Scientist: The target is DarT, the DNA ADP-ribosyl transferase toxin of a Thermus type II toxin-antitoxin system.

Target sequence: MQARRAQVVVPVGPRGKLHDYVPFYFCPRSPMLYAIHTGWTDYQGGQRPILHLVSSVQKVAQAHLPFVFTDRHAAVKYVRFFQKLEHLKTLNWQAIQAFYWAEVREEKQTEFLVKGLFPWALVDEIGVIDESIQTQVQAILARFPHLPHPSVRVYRNWYY

Starting minibinder: QLSYEEELREVRERLRRRNGWSAEDPPVRITLGPISVAALRRILEEAPERGLELPVIRASDVLYQ

Predicted complex (target, then binder):
Amino acid sequence: MQARRAQVVVPVGPRGKLHDYVPFYFCPRSPMLYAIHTGWTDYQGGQRPILHLVSSVQKVAQAHLPFVFTDRHAAVKYVRFFQKLEHLKTLNWQAIQAFYWAEVREEKQTEFLVKGLFPWALVDEIGVIDESIQTQVQAILARFPHLPHPSVRVYRNWYY
Amino acid sequence: QLSYEEELREVRERLRRRNGWSAEDPPVRITLGPISVAALRRILEEAPERGLELPVIRASDVLYQ
Repeated sequence: MQARRAQVVVPVGPRGKLHDYVPFYFCPRSPMLYAIHTGWTDYQGGQRPILHLVSSVQKVAQAHLPFVFTDRHAAVKYVRFFQKLEHLKTLNWQAIQAFYWAEVREEKQTEFLVKGLFPWALVDEIGVIDESIQTQVQAILARFPHLPHPSVRVYRNWYY
Repeated sequence: QLSYEEELREVRERLRRRNGWSAEDPPVRITLGPISVAALRRILEEAPERGLELPVIRASDVLYQ
């Protein structure tokens, strides 16, 4: 997948190649998390150690970070890219929020893409699968008392 | 989950009505692509080594992109 994203040109906004963009979804419990959960990826750790780092479109825009977003999975052939926030209304929000997404897989994977680097300071919240992972993440954050500490909350329903 | 879906639905309705975005609209939440606890640890630990005052997340930190 990384090699495929290296070949995709971003045709608007900051331009460049897709692999230079930090990818976000508009909903937790992504198809990619399902693939990790079921062992269909090179990462064999399962979904349990996977974190949901949450931010917002407004934070990205207010920080003047370079971004685009898509109408479906960014690496598919017929994807459209947008840079203006007024185009958020054109997204298939029904597909984005679908619990059972097999028939809308591409649109469920609609992406918000930040070119280059995403600052830690813009993370609002970290969603985790259970209290054991919550404790691990909190222990890590405690080693960096000088950094912003997003809330760490258990959201089992964000997982498969 | 239902609360999250209701929030997204409300944002969609407001965007449709306004034909755009304003500072007064509620935030549109985004969730970073999959990242492991181990990757988070590395991001935070490596910021001083990279000469950064604050840690940054890169595309390569996200799994299976």

Every structure and binding outcome here comes from computation rather than experiment.

Can I order the binder with isoleucine 30 to leucine and leucine 32 to valine without worrying about losing binding?

Colleague: Yes, predicted binding holds steady. Both strand residues still touch target Phe24 and keep their backbone hydrogen bonds, which may explain the tolerance. The starting design remains our reference, the best so far.

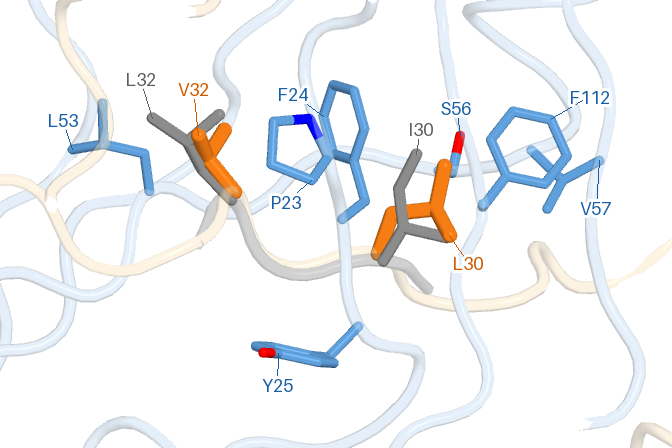
Isoleucine 30 to leucine and leucine 32 to valine near target Phe24 and Leu53, with old side chains gray, new ones orange and target residues blue. In every panel, a dashed line is a polar contact in that particular model; the discussion ignores those that don't recur across predictions.

Scientist: Does the design with arginine 29 to tyrosine, isoleucine 35 to valine, proline 48 to arginine and tyrosine 64 to serine hold the target more tightly?

Colleague: Seemingly yes, by prediction. Strand residue Tyr29 keeps target Val54 and adds Phe26, Cys27, Pro28 and Trp158, a nonpolar patch suited to a ring. In the binder's second helix, Arg48 reaches target Phe144 and the Arg143 backbone. Loop positions 35 and 64 gain little. No substitution is isolated, and all four carry forward as the new reference.

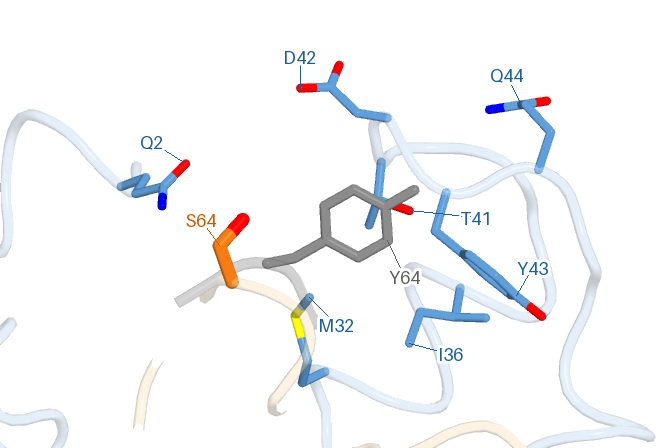
Tyrosine 64 to serine, near target Gln2 and Met32.

Scientist: With glutamate 7 to serine and glutamine 65 to arginine, is it a stronger or weaker binder than the reference?

Colleague: Neither; it is predicted to bind equivalently. Ser7, in the binder's first helix, trades packing against target Asn157 for a hydrogen bond to Trp158. The binder's terminal Arg65 exchanges target Met1 for Thr41. Neither is kept.

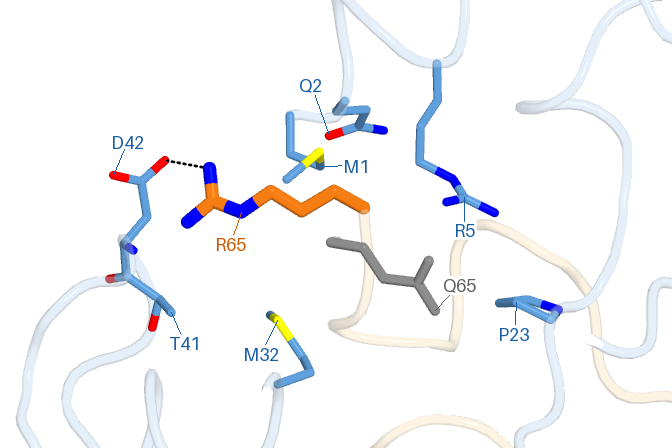
Glutamine 65 to arginine, near target Met1, Met32 and Thr41.

Scientist: Can I order leucine 2 to phenylalanine with leucine 8 to isoleucine without losing binding?

Colleague: Yes, binding is expected to hold, and the reference stays. Binder position 2 loses its backbone hydrogen bond to target Asn157, while position 8 leaves target Trp158 but keeps Pro28. Those lost contacts seem dispensable.

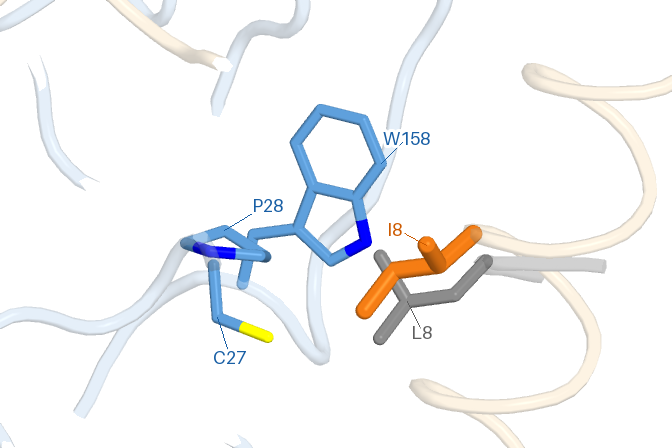
Leucine 8 to isoleucine, near target Pro28 and Trp158.

Scientist: Does the grip tighten with glutamate 7 to tyrosine, arginine 18 to glutamine, tyrosine 29 to phenylalanine and serine 36 to tyrosine?

Colleague: Seemingly not; the modelled grip loosens. Binder position 18 loses its salt bridge to target Asp124, and the ring at 29 retains only target Pro28 and Val54. Either loss could matter. The new tyrosines keep or add packing.

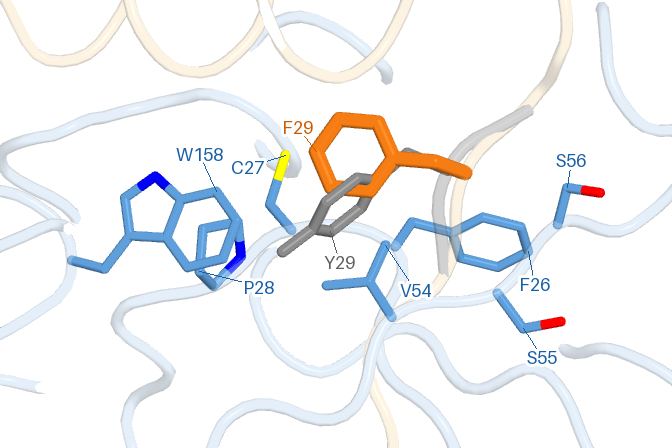
Tyrosine 29 to phenylalanine, near target Pro28, Val54 and Trp158.

Scientist: Which describes tyrosine 4 to leucine, leucine 8 to aspartate, leucine 40 to phenylalanine and isoleucine 57 to valine: stronger or weaker?

Colleague: Weaker, in the prediction. Binder Tyr4 hydrogen-bonds to the target's Pro28 backbone and lies against Arg29, Phe99, Asn157 and Trp158; leucine keeps only Asn157. Binder Asp8, now charged, leaves its nonpolar patch. Phe40 in the binder reaches more hydrophobic residues, apparently without compensating.

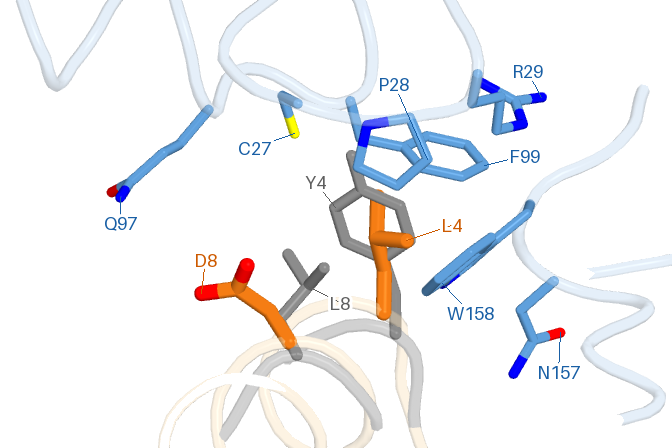
Tyrosine 4 to leucine and leucine 8 to aspartate, near target Pro28, Phe99 and Trp158.

Scientist: Can I safely order leucine 15 to arginine, serine 36 to threonine, arginine 58 to isoleucine and leucine 63 to aspartate?

Colleague: No, predicted binding drops. Binder position 15 leaves target Asp124, and the tail's Asp63 only grazes target Ile36 and Tyr43, plausibly because charge suits them poorly. Binder Tyr4 also loses target Pro28, so the cause is unclear.

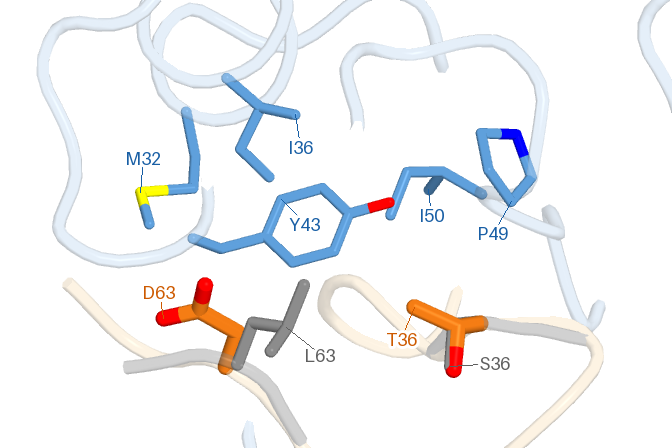
Serine 36 to threonine and leucine 63 to aspartate, near target Ile36 and Tyr43.

Scientist: Does the design with glutamate 7 to asparagine, leucine 32 to methionine, isoleucine 57 to asparagine and leucine 63 to alanine hold on more tightly?

Colleague: Seemingly not; its computed grip loosens. The binder's loop residue Asn57 keeps the backbone hydrogen bond with target Phe118 but loses isoleucine's packing there, and binder Ala63 loses target Ile36. These losses may outweigh the methionine's added reach to target Val22 and Phe118.

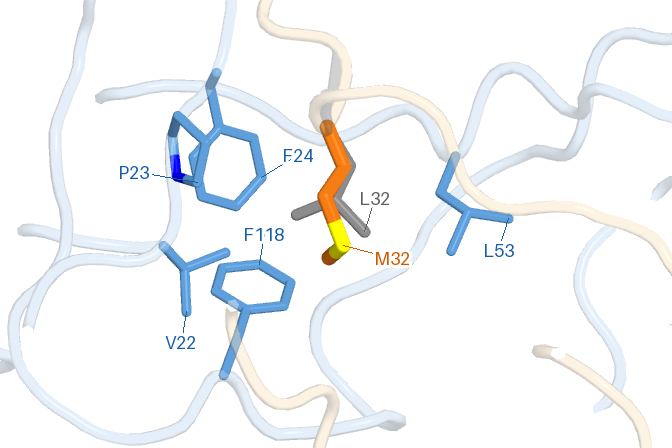
Leucine 32 to methionine, near target Val22, Phe24 and Phe118.

Scientist: Is leucine 2 to methionine with leucine 63 to alanine stronger or weaker than the reference?

Colleague: Neither; modelled binding is equivalent, so the reference stands. Binder Met2 keeps the backbone bond to target Asn157, and the alanine still touches target Tyr43. That suggests the previous drop owes more to the other substitutions.

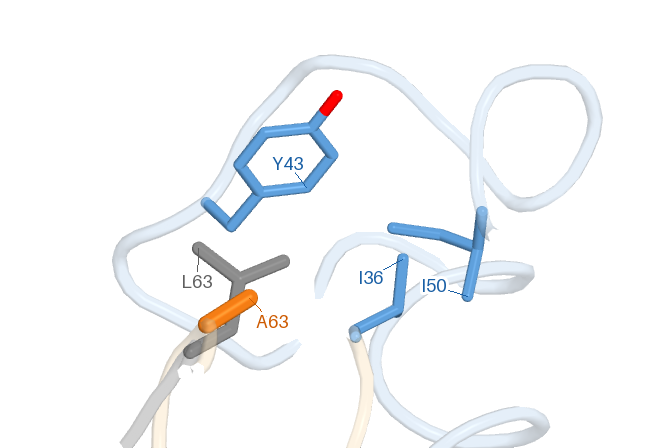
Leucine 63 to alanine, near target Ile36 and Tyr43.

Scientist: Can I order glutamate 7 to alanine, tyrosine 29 to glutamine, arginine 41 to glutamate and isoleucine 57 to glutamine without risking binding?

Colleague: No, predicted binding falls sharply. Binder Gln29 keeps only target Val54, binder Gln57 loses both packing and backbone pairing with target Phe118, and the alanine makes no lasting contact. The whole binder shifts. Losing nonpolar contacts at separate sites probably outweighs the new salt bridge from binder Glu41 to target Arg143.

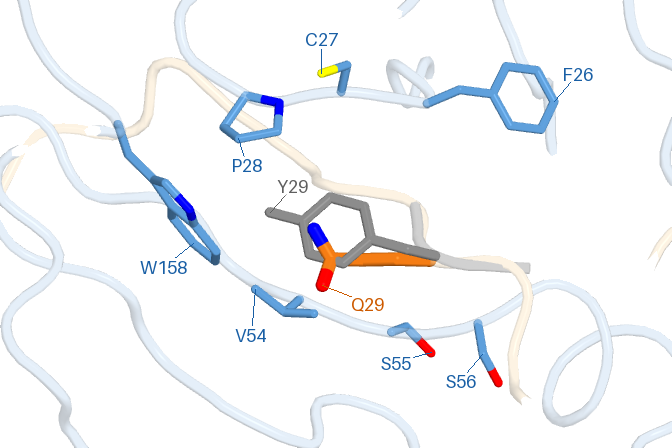
Tyrosine 29 to glutamine, near target Phe26, Val54 and Trp158.

Scientist: Does tyrosine 4 to glutamate with leucine 8 to tyrosine tighten the hold?

Colleague: Seemingly not; it is predicted to loosen. Binder Glu4 still touches target Pro28 and Arg29 but loses Phe99, Asn157, Trp158 and the hydrogen bond. Binder Tyr8 adds target Cys27, so a ring there apparently cannot replace the one at 4.

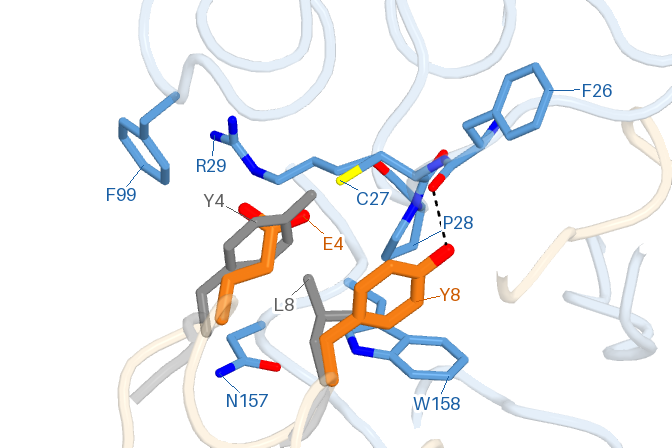
Tyrosine 4 to glutamate and leucine 8 to tyrosine, near target Pro28, Arg29 and Trp158.

Scientist: Which fits isoleucine 30 to glutamate with isoleucine 57 to methionine: stronger or weaker?

Colleague: Neither; computed binding is equivalent, leaving the reference unchanged. Binder Met57 keeps target Phe118 and adds Leu53. Binder Glu30 gives up its hydrophobic packing and its backbone pairing with target Ser55. The contacts don't explain why that costs so little.

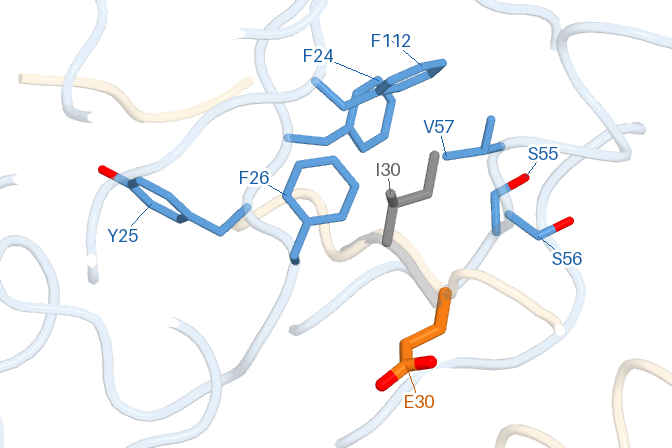
Isoleucine 30 to glutamate, near target Phe24, Phe26 and Ser55.

Scientist: Can I order serine 3 to isoleucine with proline 27 to histidine and keep binding?

Colleague: No, binding is expected to drop. Both binder loop positions only brush the target, before and after. Binder Leu2 loses its bond to target Asn157, but that loss is tolerated elsewhere, so the contacts offer no clear reason.

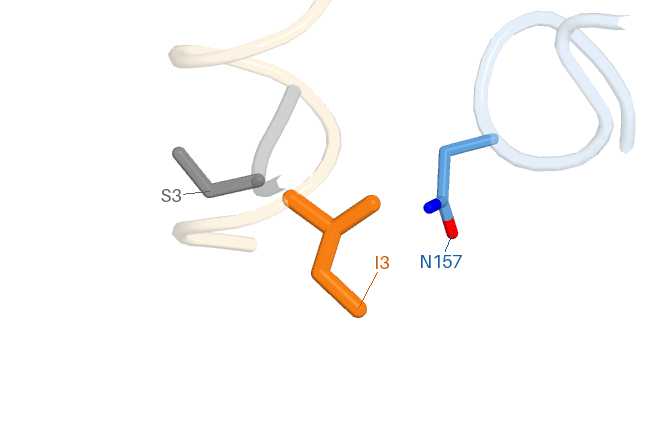
Serine 3 to isoleucine, near target Asn157.

Scientist: Is the grip tighter with leucine 2 to histidine, arginine 18 to lysine, leucine 40 to valine and arginine 48 to lysine?

Colleague: Seemingly not; the predicted grip stays similar, and the reference stays too. Binder Val40 still meets target Leu51 and Trp120, and binder Lys48 keeps target Phe144. The lysine at 18 retains the hydrogen bond to target Asp124's backbone without the salt bridge, suggesting that bridge is dispensable.

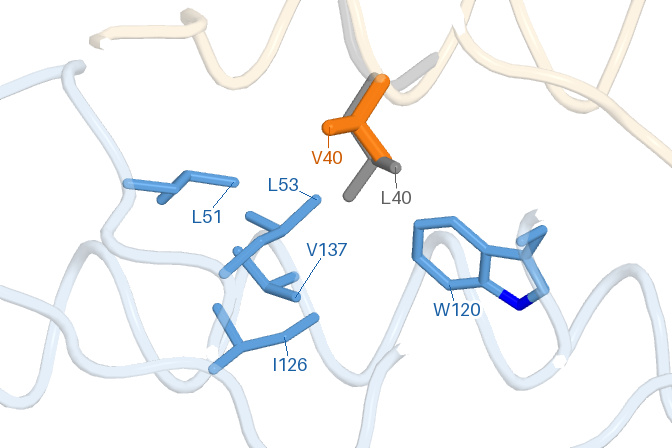
Leucine 40 to valine, near target Leu51 and Trp120.

Scientist: Do leucine 15 to asparagine, proline 27 to glutamate, threonine 31 to isoleucine and isoleucine 57 to tryptophan make a stronger or weaker binder?

Colleague: A weaker one, as modelled. Binder Ile31 adds target Cys27 and Pro28, and the tryptophan adds target Leu53 and Trp120, while binder position 15 loses packing against target Asp124. Both designs replacing binder Pro27 fare worse, so its rigidity might help, though neither isolates it.

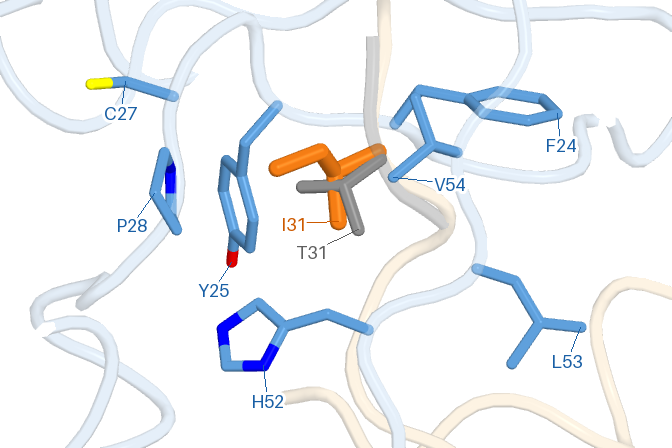
Threonine 31 to isoleucine, near target Cys27, Pro28 and His52.

Scientist: Can I order leucine 2 to asparagine with tryptophan 21 to asparagine without sacrificing binding?

Colleague: Yes, predicted binding holds, with no change of reference. Binder Asn2 loses target Asn157. In the binder loop, Asn21 trades packing along target Ser56, Gln58, Lys59 and Gln62 for a hydrogen bond to Gln58. That polar surface apparently needs no large ring.

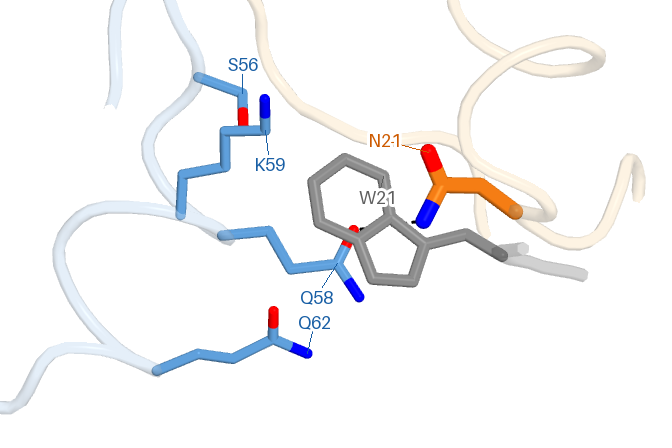
Tryptophan 21 to asparagine, near target Gln58, Lys59 and Gln62.

Scientist: Does tyrosine 4 to arginine with valine 28 to methionine hold on more tightly?

Colleague: Seemingly not; the modelled hold loosens. Binder Arg4 bonds to the target's Gln97 backbone, but loses the ring's packing and sits near target Lys108, where like charges may repel. Binder Met28 keeps valine's contacts and adds target Leu88, making position 4 the likelier cause.

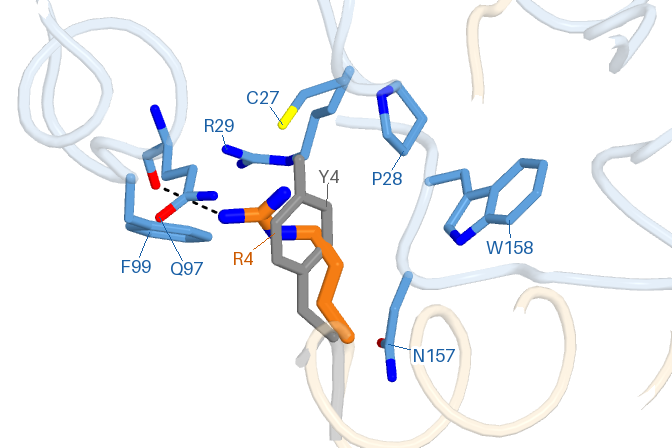
Tyrosine 4 to arginine, near target Pro28, Gln97 and Phe99.

Scientist: Is threonine 31 to phenylalanine with leucine 44 to phenylalanine stronger or weaker than the reference?

Colleague: Stronger, by prediction, and both carry forward. Binder Phe31 keeps its backbone pairing with target Tyr25 and trades His52 for Phe26, Cys27, Pro28, Val54 and Trp158. It takes over that patch from binder Tyr29, which now rests against target Ser56. In the second helix, binder Phe44 adds target Leu141 and Leu147 to Trp120 and Phe144. Both rings plausibly fill nonpolar space better, though their shares can't be separated.

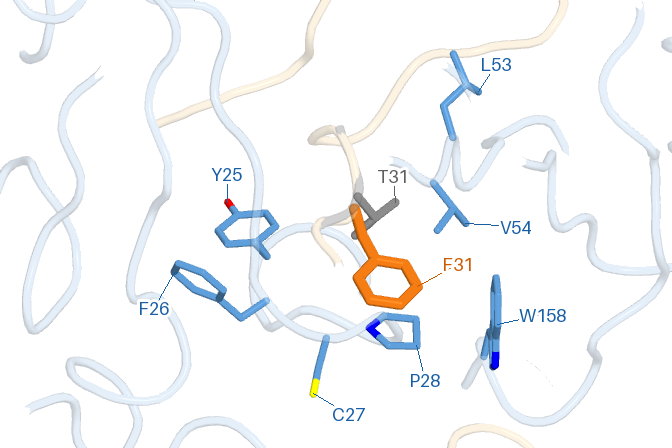
Threonine 31 to phenylalanine, near target Phe26, Pro28 and Trp158.

Scientist: Which design is best overall?

Colleague: That one, with a confidently modelled interface and better predicted binding than the start. It carries the substituted residues Tyr29, Phe31, Val35, Phe44, Arg48 and Ser64.

Final sequence: QLSYEEELREVRERLRRRNGWSAEDPPVYIFLGPVSVAALRRIFEEARERGLELPVIRASDVLSQ

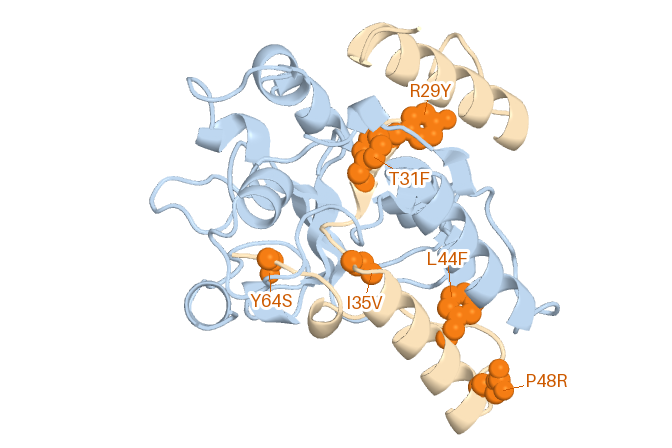
The final complex, with the target pale blue, the binder pale orange and side chains that differ from the start as orange spheres.

Scientist: What does this target want from a binder?

Colleague: The predictions favor backbone pairing along binder positions 28 to 35, with an aromatic ring at 29 or 31 covering target Pro28 and Trp158. They favor tyrosine at binder position 4, and nonpolar side chains at 40 and 44 against target Trp120, with phenylalanine at 44 in the best design. At binder position 57, isoleucine or methionine suits target Phe118.

They disfavor designs that replace binder Tyr4, Leu15 or Pro27, or put a polar amide at 57, although each of those substitutions comes with others. Binder positions 2 and 21 appear more forgiving, and added packing at one site does not reliably repay its loss at another.